# Nanobody substitutions at a peptidase A2 interface

The target is a peptidase A2 domain-containing protein from the TACK group.

Target sequence: MGLVYVDAVVKHGDKSVPVKLLVDSGAVYTVLRRDVWEYLGLKPMQEMEFVLADGTVIRRWVSEAVIELRGYGERHTPVVLGETEDENLLGTVTLEIFGLVLDPFRRELRPARMLMK

Starting nanobody, numbered sequentially rather than by an antibody scheme: QWQLVESGGGLVQAGGSLRLSCTASGRSFSDYVMGWYRQTAGNEREWVAFIYPDGSTKYADSVKGRFTISRDNAKNTVYLQMNSLKPEDTAVYYCARWRVSLGNFGSLIYWGQGTPVTVSS

Here is the predicted structure of the unmutated complex.
């Protein structure tokens, strides 16, 4: 099974940045790399603890941004203020806000069965 | 309102044994990595042992051969069997859970309240 990326636009105030986000059902919050959130001017709101693959516990700040997903509009969502070495991830909280799930066979996002539009 | 509840701590003589338990509330227990950390006064929390959804385990070098982690998914419970205890094992033991992530990180770690263990000489 290969990695799945989606095209997004991350927004704050009058600024926006196109970003490719790795769809990651193991990530709770969407993560933005430092160059993205610094340009947007996102401010830290709450520090939280996260875990690396090897079990090391780290701290990162959480903020909020608007994310536009092609074909699904835009939503406010919490985001982790990542460091330069972190990846741009699409987390499960953001997917739930959009009402979307990953379709692994089509390698794309699709509406969840309970979403009513 | 995730909740992790540790139990089984107490006072034990060196060379003795204790079994810690951690019961989790919520759905999908079997999908989480479960782990134990410990903390002594004035120090950061130290990794002890992990058990993955597939049942595989990892241990810190300081506890290999003495501690065994296991899980019972039907009871939403993870255990830490601690044998051949040493005074250096004295700490507050914390249960933790998280999901495996594809990135460098992305998994939010959830902690219990801790259960104290004292190993007397």
């Amino acid at each position: 099974m290969g990695l799945v990326y989606v095209d997004a636009v991350v927004k704050h105030g009058d600024k926006s940045v196109p970003v490719k986000l790795l769809v990651d059902s193991g990530a709770v919050y969407t993560v933005l790399r430092r160059d993205v959130w610094e340009y947007l001017g996102l401010k830290p709101m709450q520090e939280m603890e996260f875990v690396l693959a090897d079990g090391t516990v780290i701290r990162r700040w959480v903020s909020e941004a608007v994310i536009e997903l092609r074909g699904y509009g835009e939503r406010h969502t919490p985001v982790v203020l990542g460091e330069t070495e972190d990846e741009n991830l699409l987390g499960t909280v953001t997917l739930e806000i959009f009402g979307l799930v990953l379709d692994p066979f089509r390698r794309e996002l699709r509406p969840a069965r309970m979403l009513m539009k | 309102q995730w909740q992790l509840v540790e139990s089984g701590g107490g006072l034990v003589q060196a060379g003795g044994s204790l079994r810690l338990s951690c019961t989790a509330s919520g759905r999908s227990f079997s999908d989480y990595v479960m782990g134990w950390y410990r903390q002594t006064a004035g120090n950061e929390r130290e990794w002890v042992a992990f058990i993955y959804p597939d049942g595989s385990t990892k241990y810190a070098d300081s506890v290999k051969g003495r501690f065994t982690i296991s899980r019972d998914n039907a009871k939403n419970t993870v255990y830490l069997q601690m044998n051949s205890l040493k005074p250096e094992d004295t700490a507050v033991y914390y249960c933790a859970r998280w999901r495996v992530s594809l990135g460098n990180f992305g998994s939010l770690i959830y902690w219990g309240q801790g259960t104290p263990v004292t190993v007397s000489s």

All structures and binding changes here come from a computer model and its scoring of the interface, not from laboratory measurement.

## CDR3 and the target's loops and strands

What happens when the binder's CDR3 takes G103W and L108Y together?

Predicted binding is greatly reduced. In the starting design, the G103 backbone hydrogen-bonds to target D24, and L108 rests against target V28, M48 and F50. Both substitutions add bulk, but the mutant cannot be placed reliably on the target, and neither can be singled out. The starting sequence remains the working design.

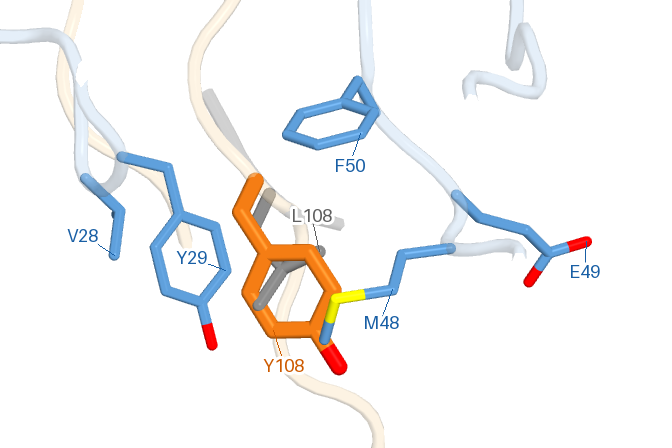
L108Y beside target V28, Y29, M48 and F50, with the old side chain gray, the new one orange and target residues blue. These views use one predicted model apiece and draw its polar contacts as dashes; the text follows the consensus of the predictions, so the two can differ.

How does S107V fare?

Predicted binding is essentially unchanged, and the substitution is not kept. Valine gives up the serine's hydrogen bond to the backbone of target G26, and binder L102 stops packing against target D24. The backbone pairing with target V51 survives, which suggests that the main chain matters more at 107 than the hydroxyl.

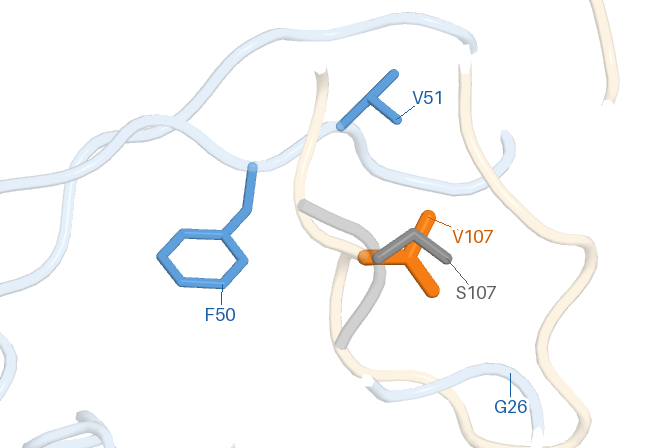
S107V with target G26, F50 and V51.

What comes of pairing S101Y with L108F?

The pair gives a large predicted loss. In the working design, S101 hydrogen-bonds to target D24 and L108 sits on a hydrophobic patch. An aromatic ring may crowd either site, though the mutant's position is too uncertain to tell.

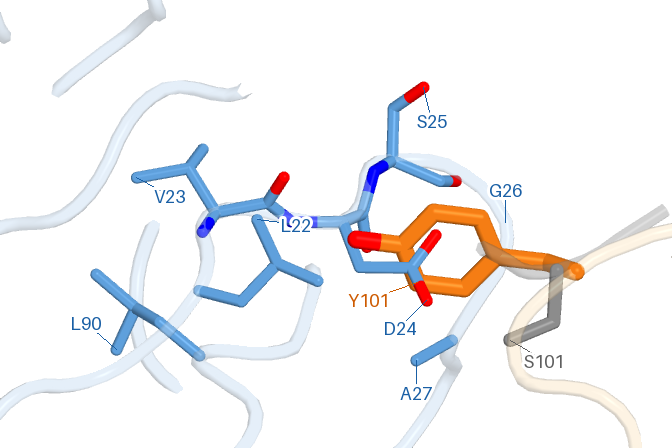
S101Y laid onto the working design's pose, near target residues L22 to A27 and L90.

And S101E with G106N?

This mutant is far inferior by the score, with no dependable pose. Glutamate would put a negative charge near acidic target D24. Asparagine adds a side chain where the G106 backbone bonds to that of target V28. Either could be responsible.

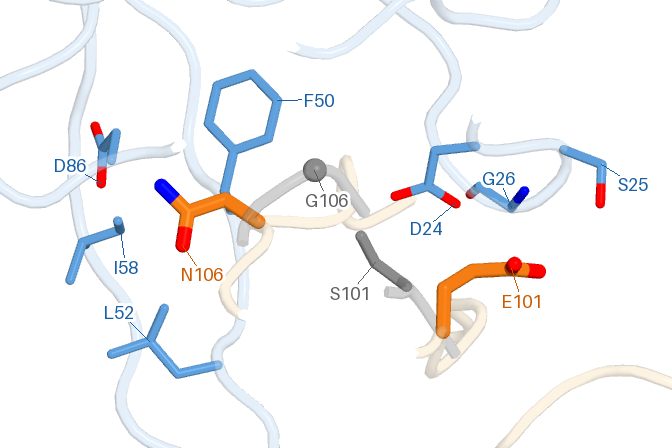
G106N and S101E with target D24, G26, F50 and L52.

Does a positive charge, S101R, make a difference?

Predicted binding is reduced. Arginine could in principle replace the serine's hydrogen bond to target D24 with a salt bridge, but no trustworthy arrangement emerges. The site may have too little room for a long side chain, even one of complementary charge.

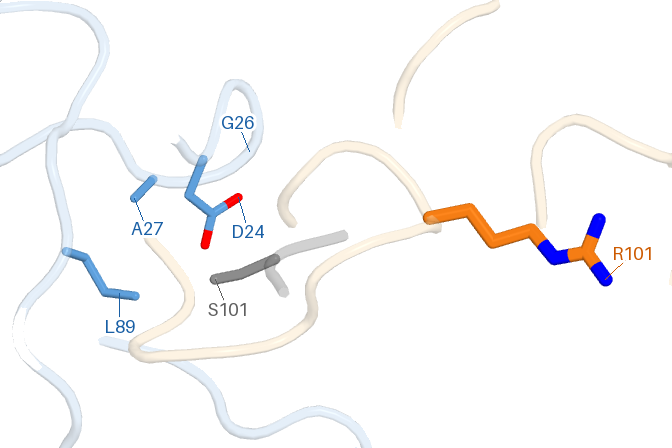
S101R overlaid on the working design's pose, with target D24, G26, A27 and L89.

What does L102Y do?

It brings a large predicted loss. Binder L102 lies against target D24 and hydrogen-bonds to it through the backbone. A larger, stiffer ring may disturb that close approach, although the mutant's own contacts are uncertain.

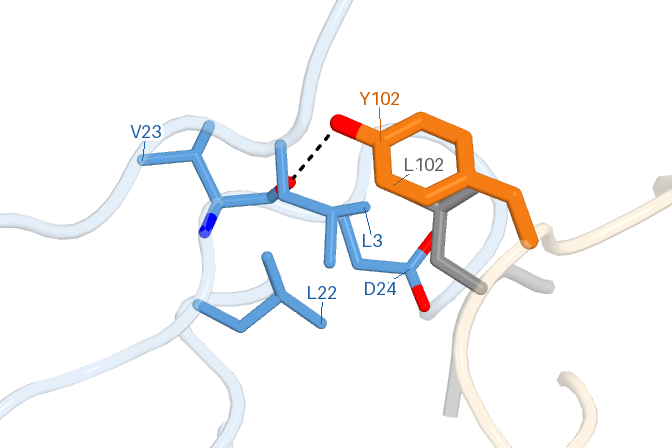
L102Y near target L3, L22, V23 and D24.

How does the loop respond to N104P?

Predicted binding stays about level, so the working design keeps asparagine. N104 only grazes target L52, A53 and E87. Proline settles against E87, while binder L102 loses its packing on target D24. That so restrictive a residue is tolerated suggests the asparagine side chain contributes little.

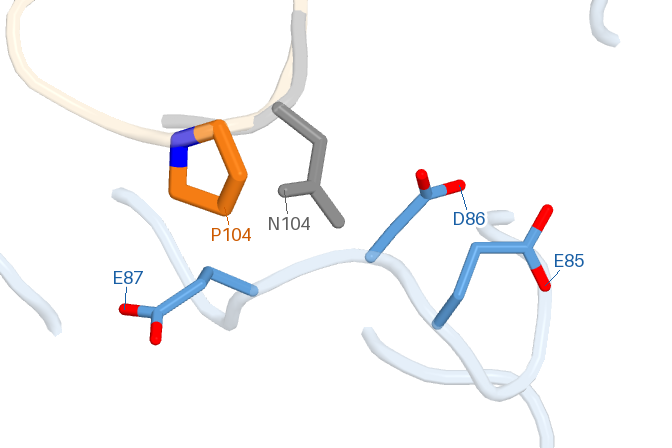
N104P beside target E85, D86 and E87.

What is the effect of F105I?

Predicted binding is improved, and this mutant becomes the working design. Phenylalanine occupies a largely hydrophobic pocket formed by target V31, F50, L52, I58, R60, V80 and D86. Isoleucine retains F50, I58, R60 and D86, and binder L102 gains contact with target L22. The smaller, still nonpolar side chain may let the loop seat better, even though it touches less of the pocket.

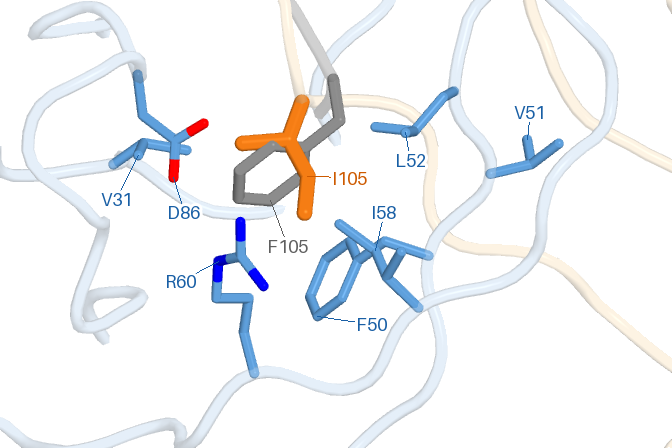
F105I among target V31, F50, L52, I58, R60 and D86.

## CDR2 and target G55

What if the binder's own F50 is replaced, in F50L?

Predicted binding is sharply reduced, and the pose becomes unreliable. This CDR2 ring lies on target G55. Glycine leaves its backbone exposed, and a flat aromatic face probably covers that surface better than branched leucine can.

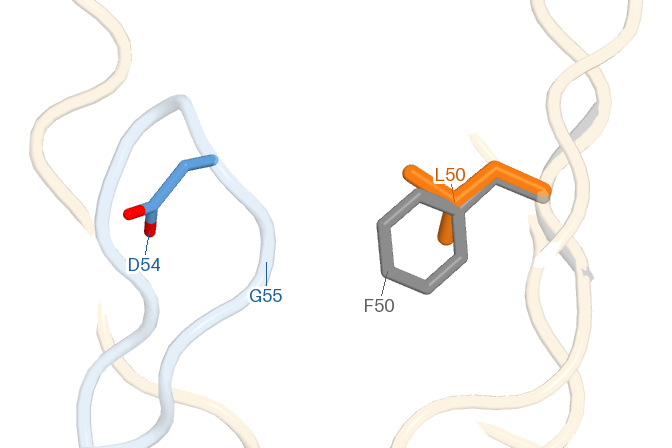
Binder F50L laid onto the working design's pose, beside target D54 and G55.

## CDR3 along hydrophobic and acidic surfaces

How does L108Y behave alone?

It is inferior to the working design by the score. Tyrosine keeps the leucine's contacts with target V28, M48 and F50 and adds Y29, while binder G106 gains a backbone hydrogen bond with target V51. These additions do not explain the loss. The patch may simply suit an aliphatic side chain better than a ring.

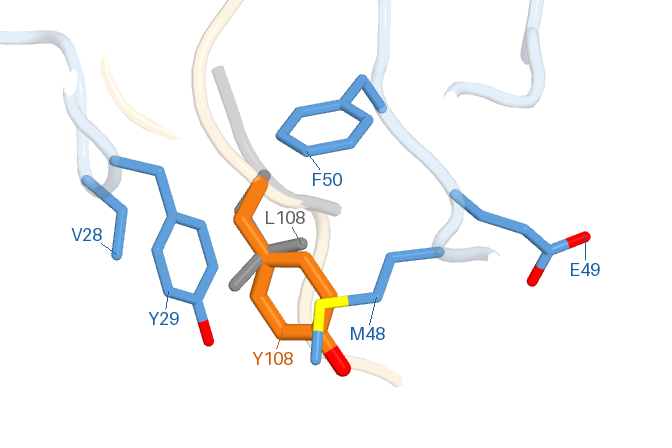
L108Y against target V28, Y29, M48 and F50.

What follows from G103L?

A large predicted loss follows, with no reliable placement of the mutant. Glycine's small size and flexibility probably let its backbone reach target D24. This would also fit the earlier mutant containing G103W.

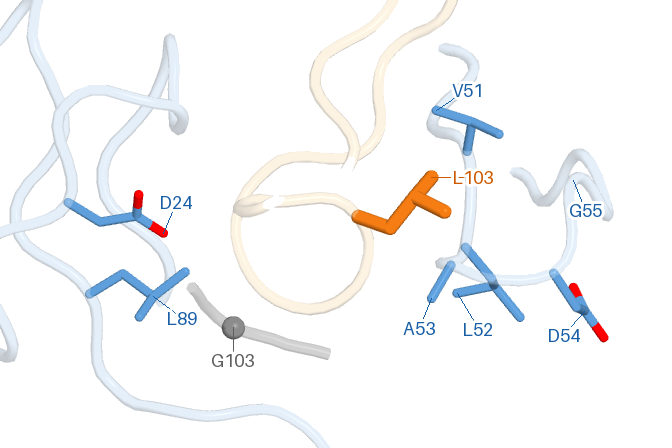
G103L overlaid on the working design's pose, with target D24, L52, A53 and L89.

Where does N104R lead?

It leads to a predicted gain and joins the working design. Both asparagine and arginine make a backbone hydrogen bond to target E87 here, so the contacts leave the gain unexplained. A plausible reason is the attraction of a positive side chain to the acidic target run of E85, D86 and E87.

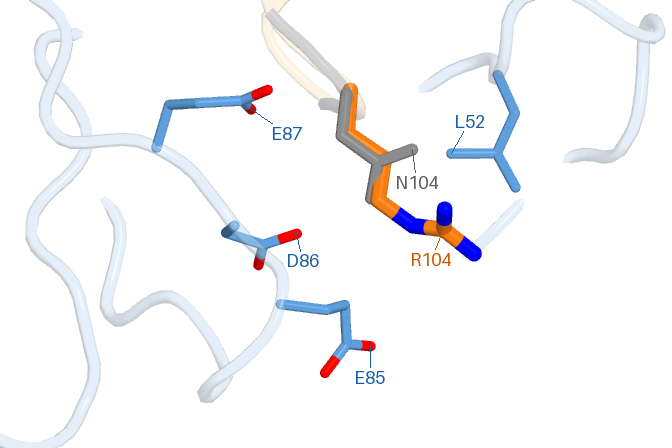
N104R with target L52, E85, D86 and E87.

What about R99T?

The mutant is far inferior by the score. Arginine lies against target G26, and threonine keeps that contact while adding a hydrogen bond to the G26 backbone. Nothing in those contacts accounts for the drop. Arginine's length or charge may support the loop's shape or its approach to an acidic surface.

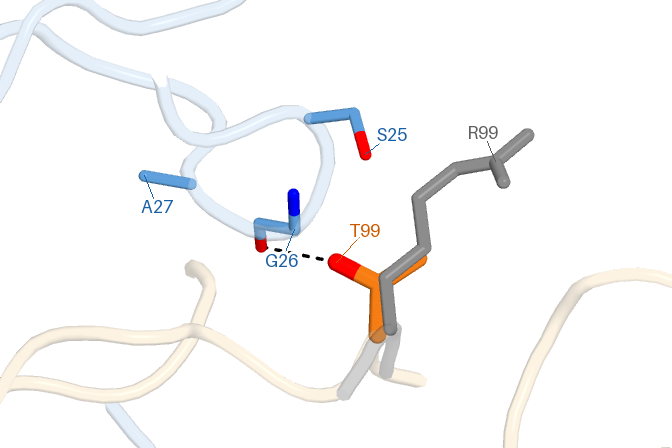
R99T beside target S25, G26 and A27.

## The target strand around V51

How do W98F and I109V perform together?

They are superior by the score, and both enter the working design. F98 touches target V51 as tryptophan does. V109 keeps the backbone bond to target E49 and the packing on E49 and V51, but no longer reaches target F50 or V57. Elsewhere, binder R104 gains contact with target L52 and a salt bridge to E85. Smaller hydrophobic side chains may let CDR3 settle differently, though the credit cannot be assigned to either substitution.

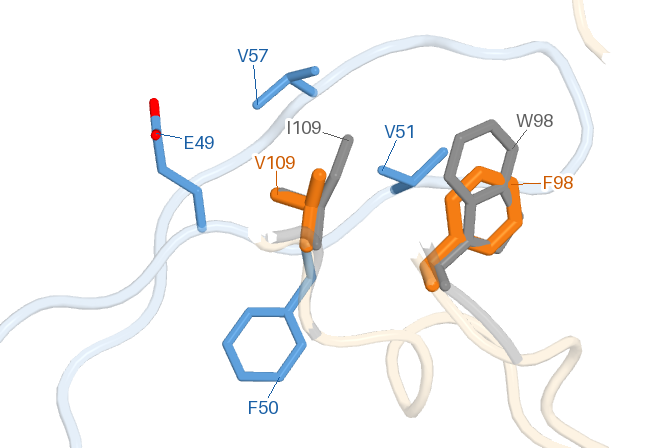
I109V and W98F along target E49, F50, V51 and V57.

## CDR3 around target D24

What does the extra methyl group of S101T do?

Predicted binding is greatly reduced. Threonine rests on target G26 and A27 but lacks the serine's hydrogen bond to D24. Binder V109 picks up contact with target F50, which does not compensate. Branching probably keeps the hydroxyl from taking the position it has in serine.

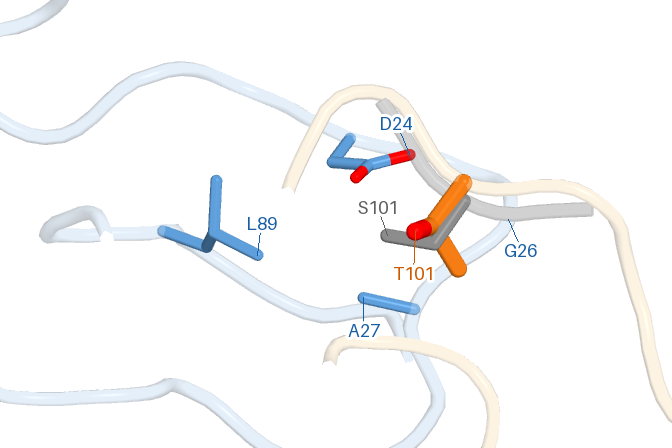
S101T with target D24, G26, A27 and L89.

And S101D at the same position?

The predicted loss is large. Aspartate only brushes target G26, and binder residues 101, 102 and 103 all lose their hydrogen bonds to target D24. Instead, L102 meets target A53, G103 bonds to the target G26 backbone, and R104 touches target L22. Repulsion between the aspartates is a likely cause of this rearrangement.

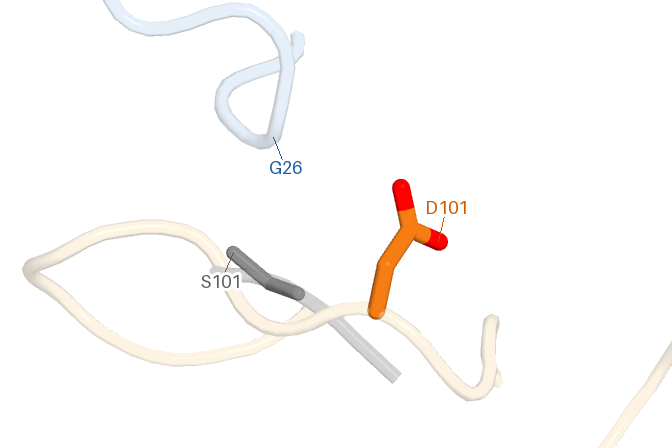
S101D near target G26, with the working design laid onto the mutant's pose.

What results from combining L102Y and G106E?

By the score, the combination is far inferior. Y102 holds the backbone bond to target D24 but loses the leucine's packing on L22 and D24. E106, like the glycine in the working design, makes only glancing contact. Binder R104 also loses its bond to target E87, and I105 parts from target V31 and R60. L102Y alone gives a large predicted loss in the starting design, so it may suffice here, and the share of G106E is unknown.

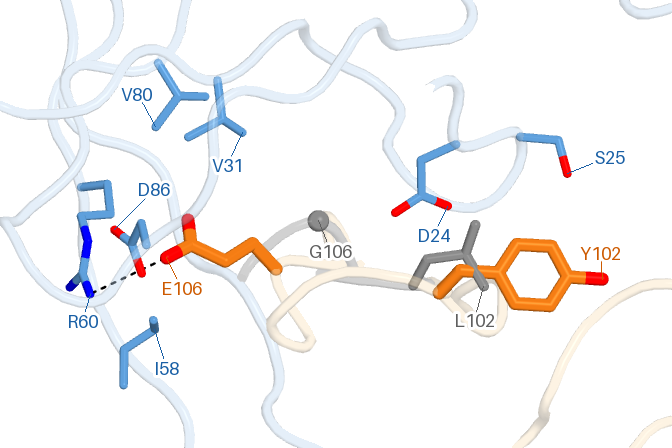
G106E and L102Y with target D24, V31, I58, R60 and D86.

How does a polar side chain fare in G103N?

Predicted binding is strongly reduced. Asparagine lies against target E87 and L89, but the glycine's backbone bond to target D24 is gone, as is the bond from binder R104 to target E87. Together with G103L, this suggests that the position has little tolerance for a side chain, polar or not.

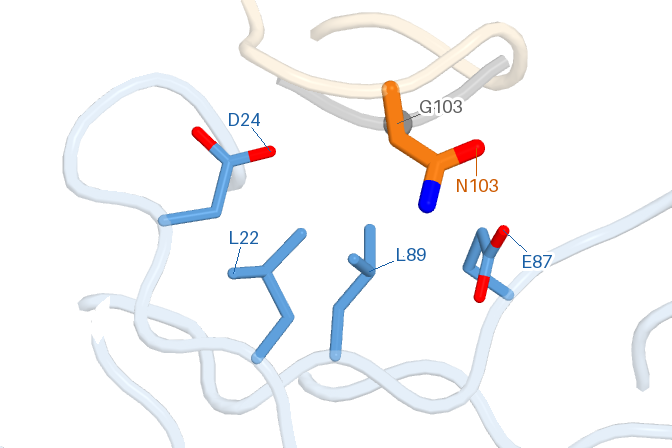
G103N among target L22, D24, E87 and L89.

## The interface as a whole

The best design carries W98F, N104R, F105I and I109V. Its predicted binding is greatly improved over the start, and its interface is modelled with confidence.

Final sequence: QWQLVESGGGLVQAGGSLRLSCTASGRSFSDYVMGWYRQTAGNEREWVAFIYPDGSTKYADSVKGRFTISRDNAKNTVYLQMNSLKPEDTAVYYCARFRVSLGRIGSLVYWGQGTPVTVSS

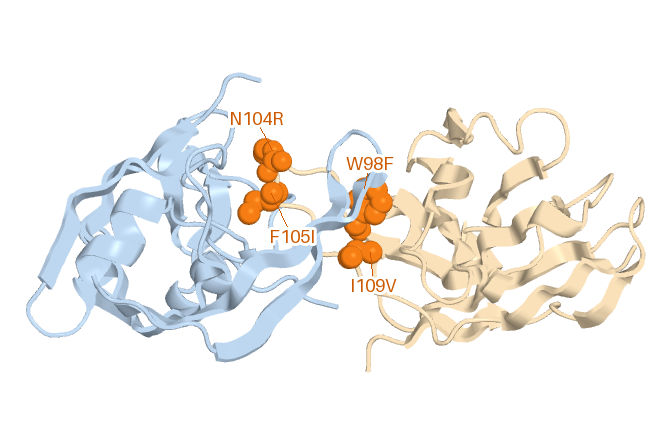
The final complex, with the target pale blue, the binder pale orange and side chains that differ from the start as orange spheres.

The predictions favor a compact CDR3 segment that hydrogen-bonds to target D24, with serine at 101, leucine at 102 and glycine at 103. Beside it, they favor arginine at 104, which forms salt bridges with target E85 and D86 despite lying near R60. The hydrophobic surfaces around target F50 suit medium-sized aliphatic residues, isoleucine at 105 and leucine at 108.

Binder positions 107 and 109 pair through their backbones with target V51 and E49, and allow some change of side chain, with F98 and V109 favored as a pair. The predictions also favor keeping binder R99 against target G26 and the aromatic binder F50 on target G55. Framework Y37 and W111 hydrogen-bond to target G55 and E49 respectively and both touch V57, though neither is varied here.

The changes to avoid, by these predictions, are larger, branched or charged residues at 101, a side chain at 103, and tyrosine at 102 or 108. New contacts elsewhere do not make up for lost hydrogen bonds to target D24 in any of these mutants.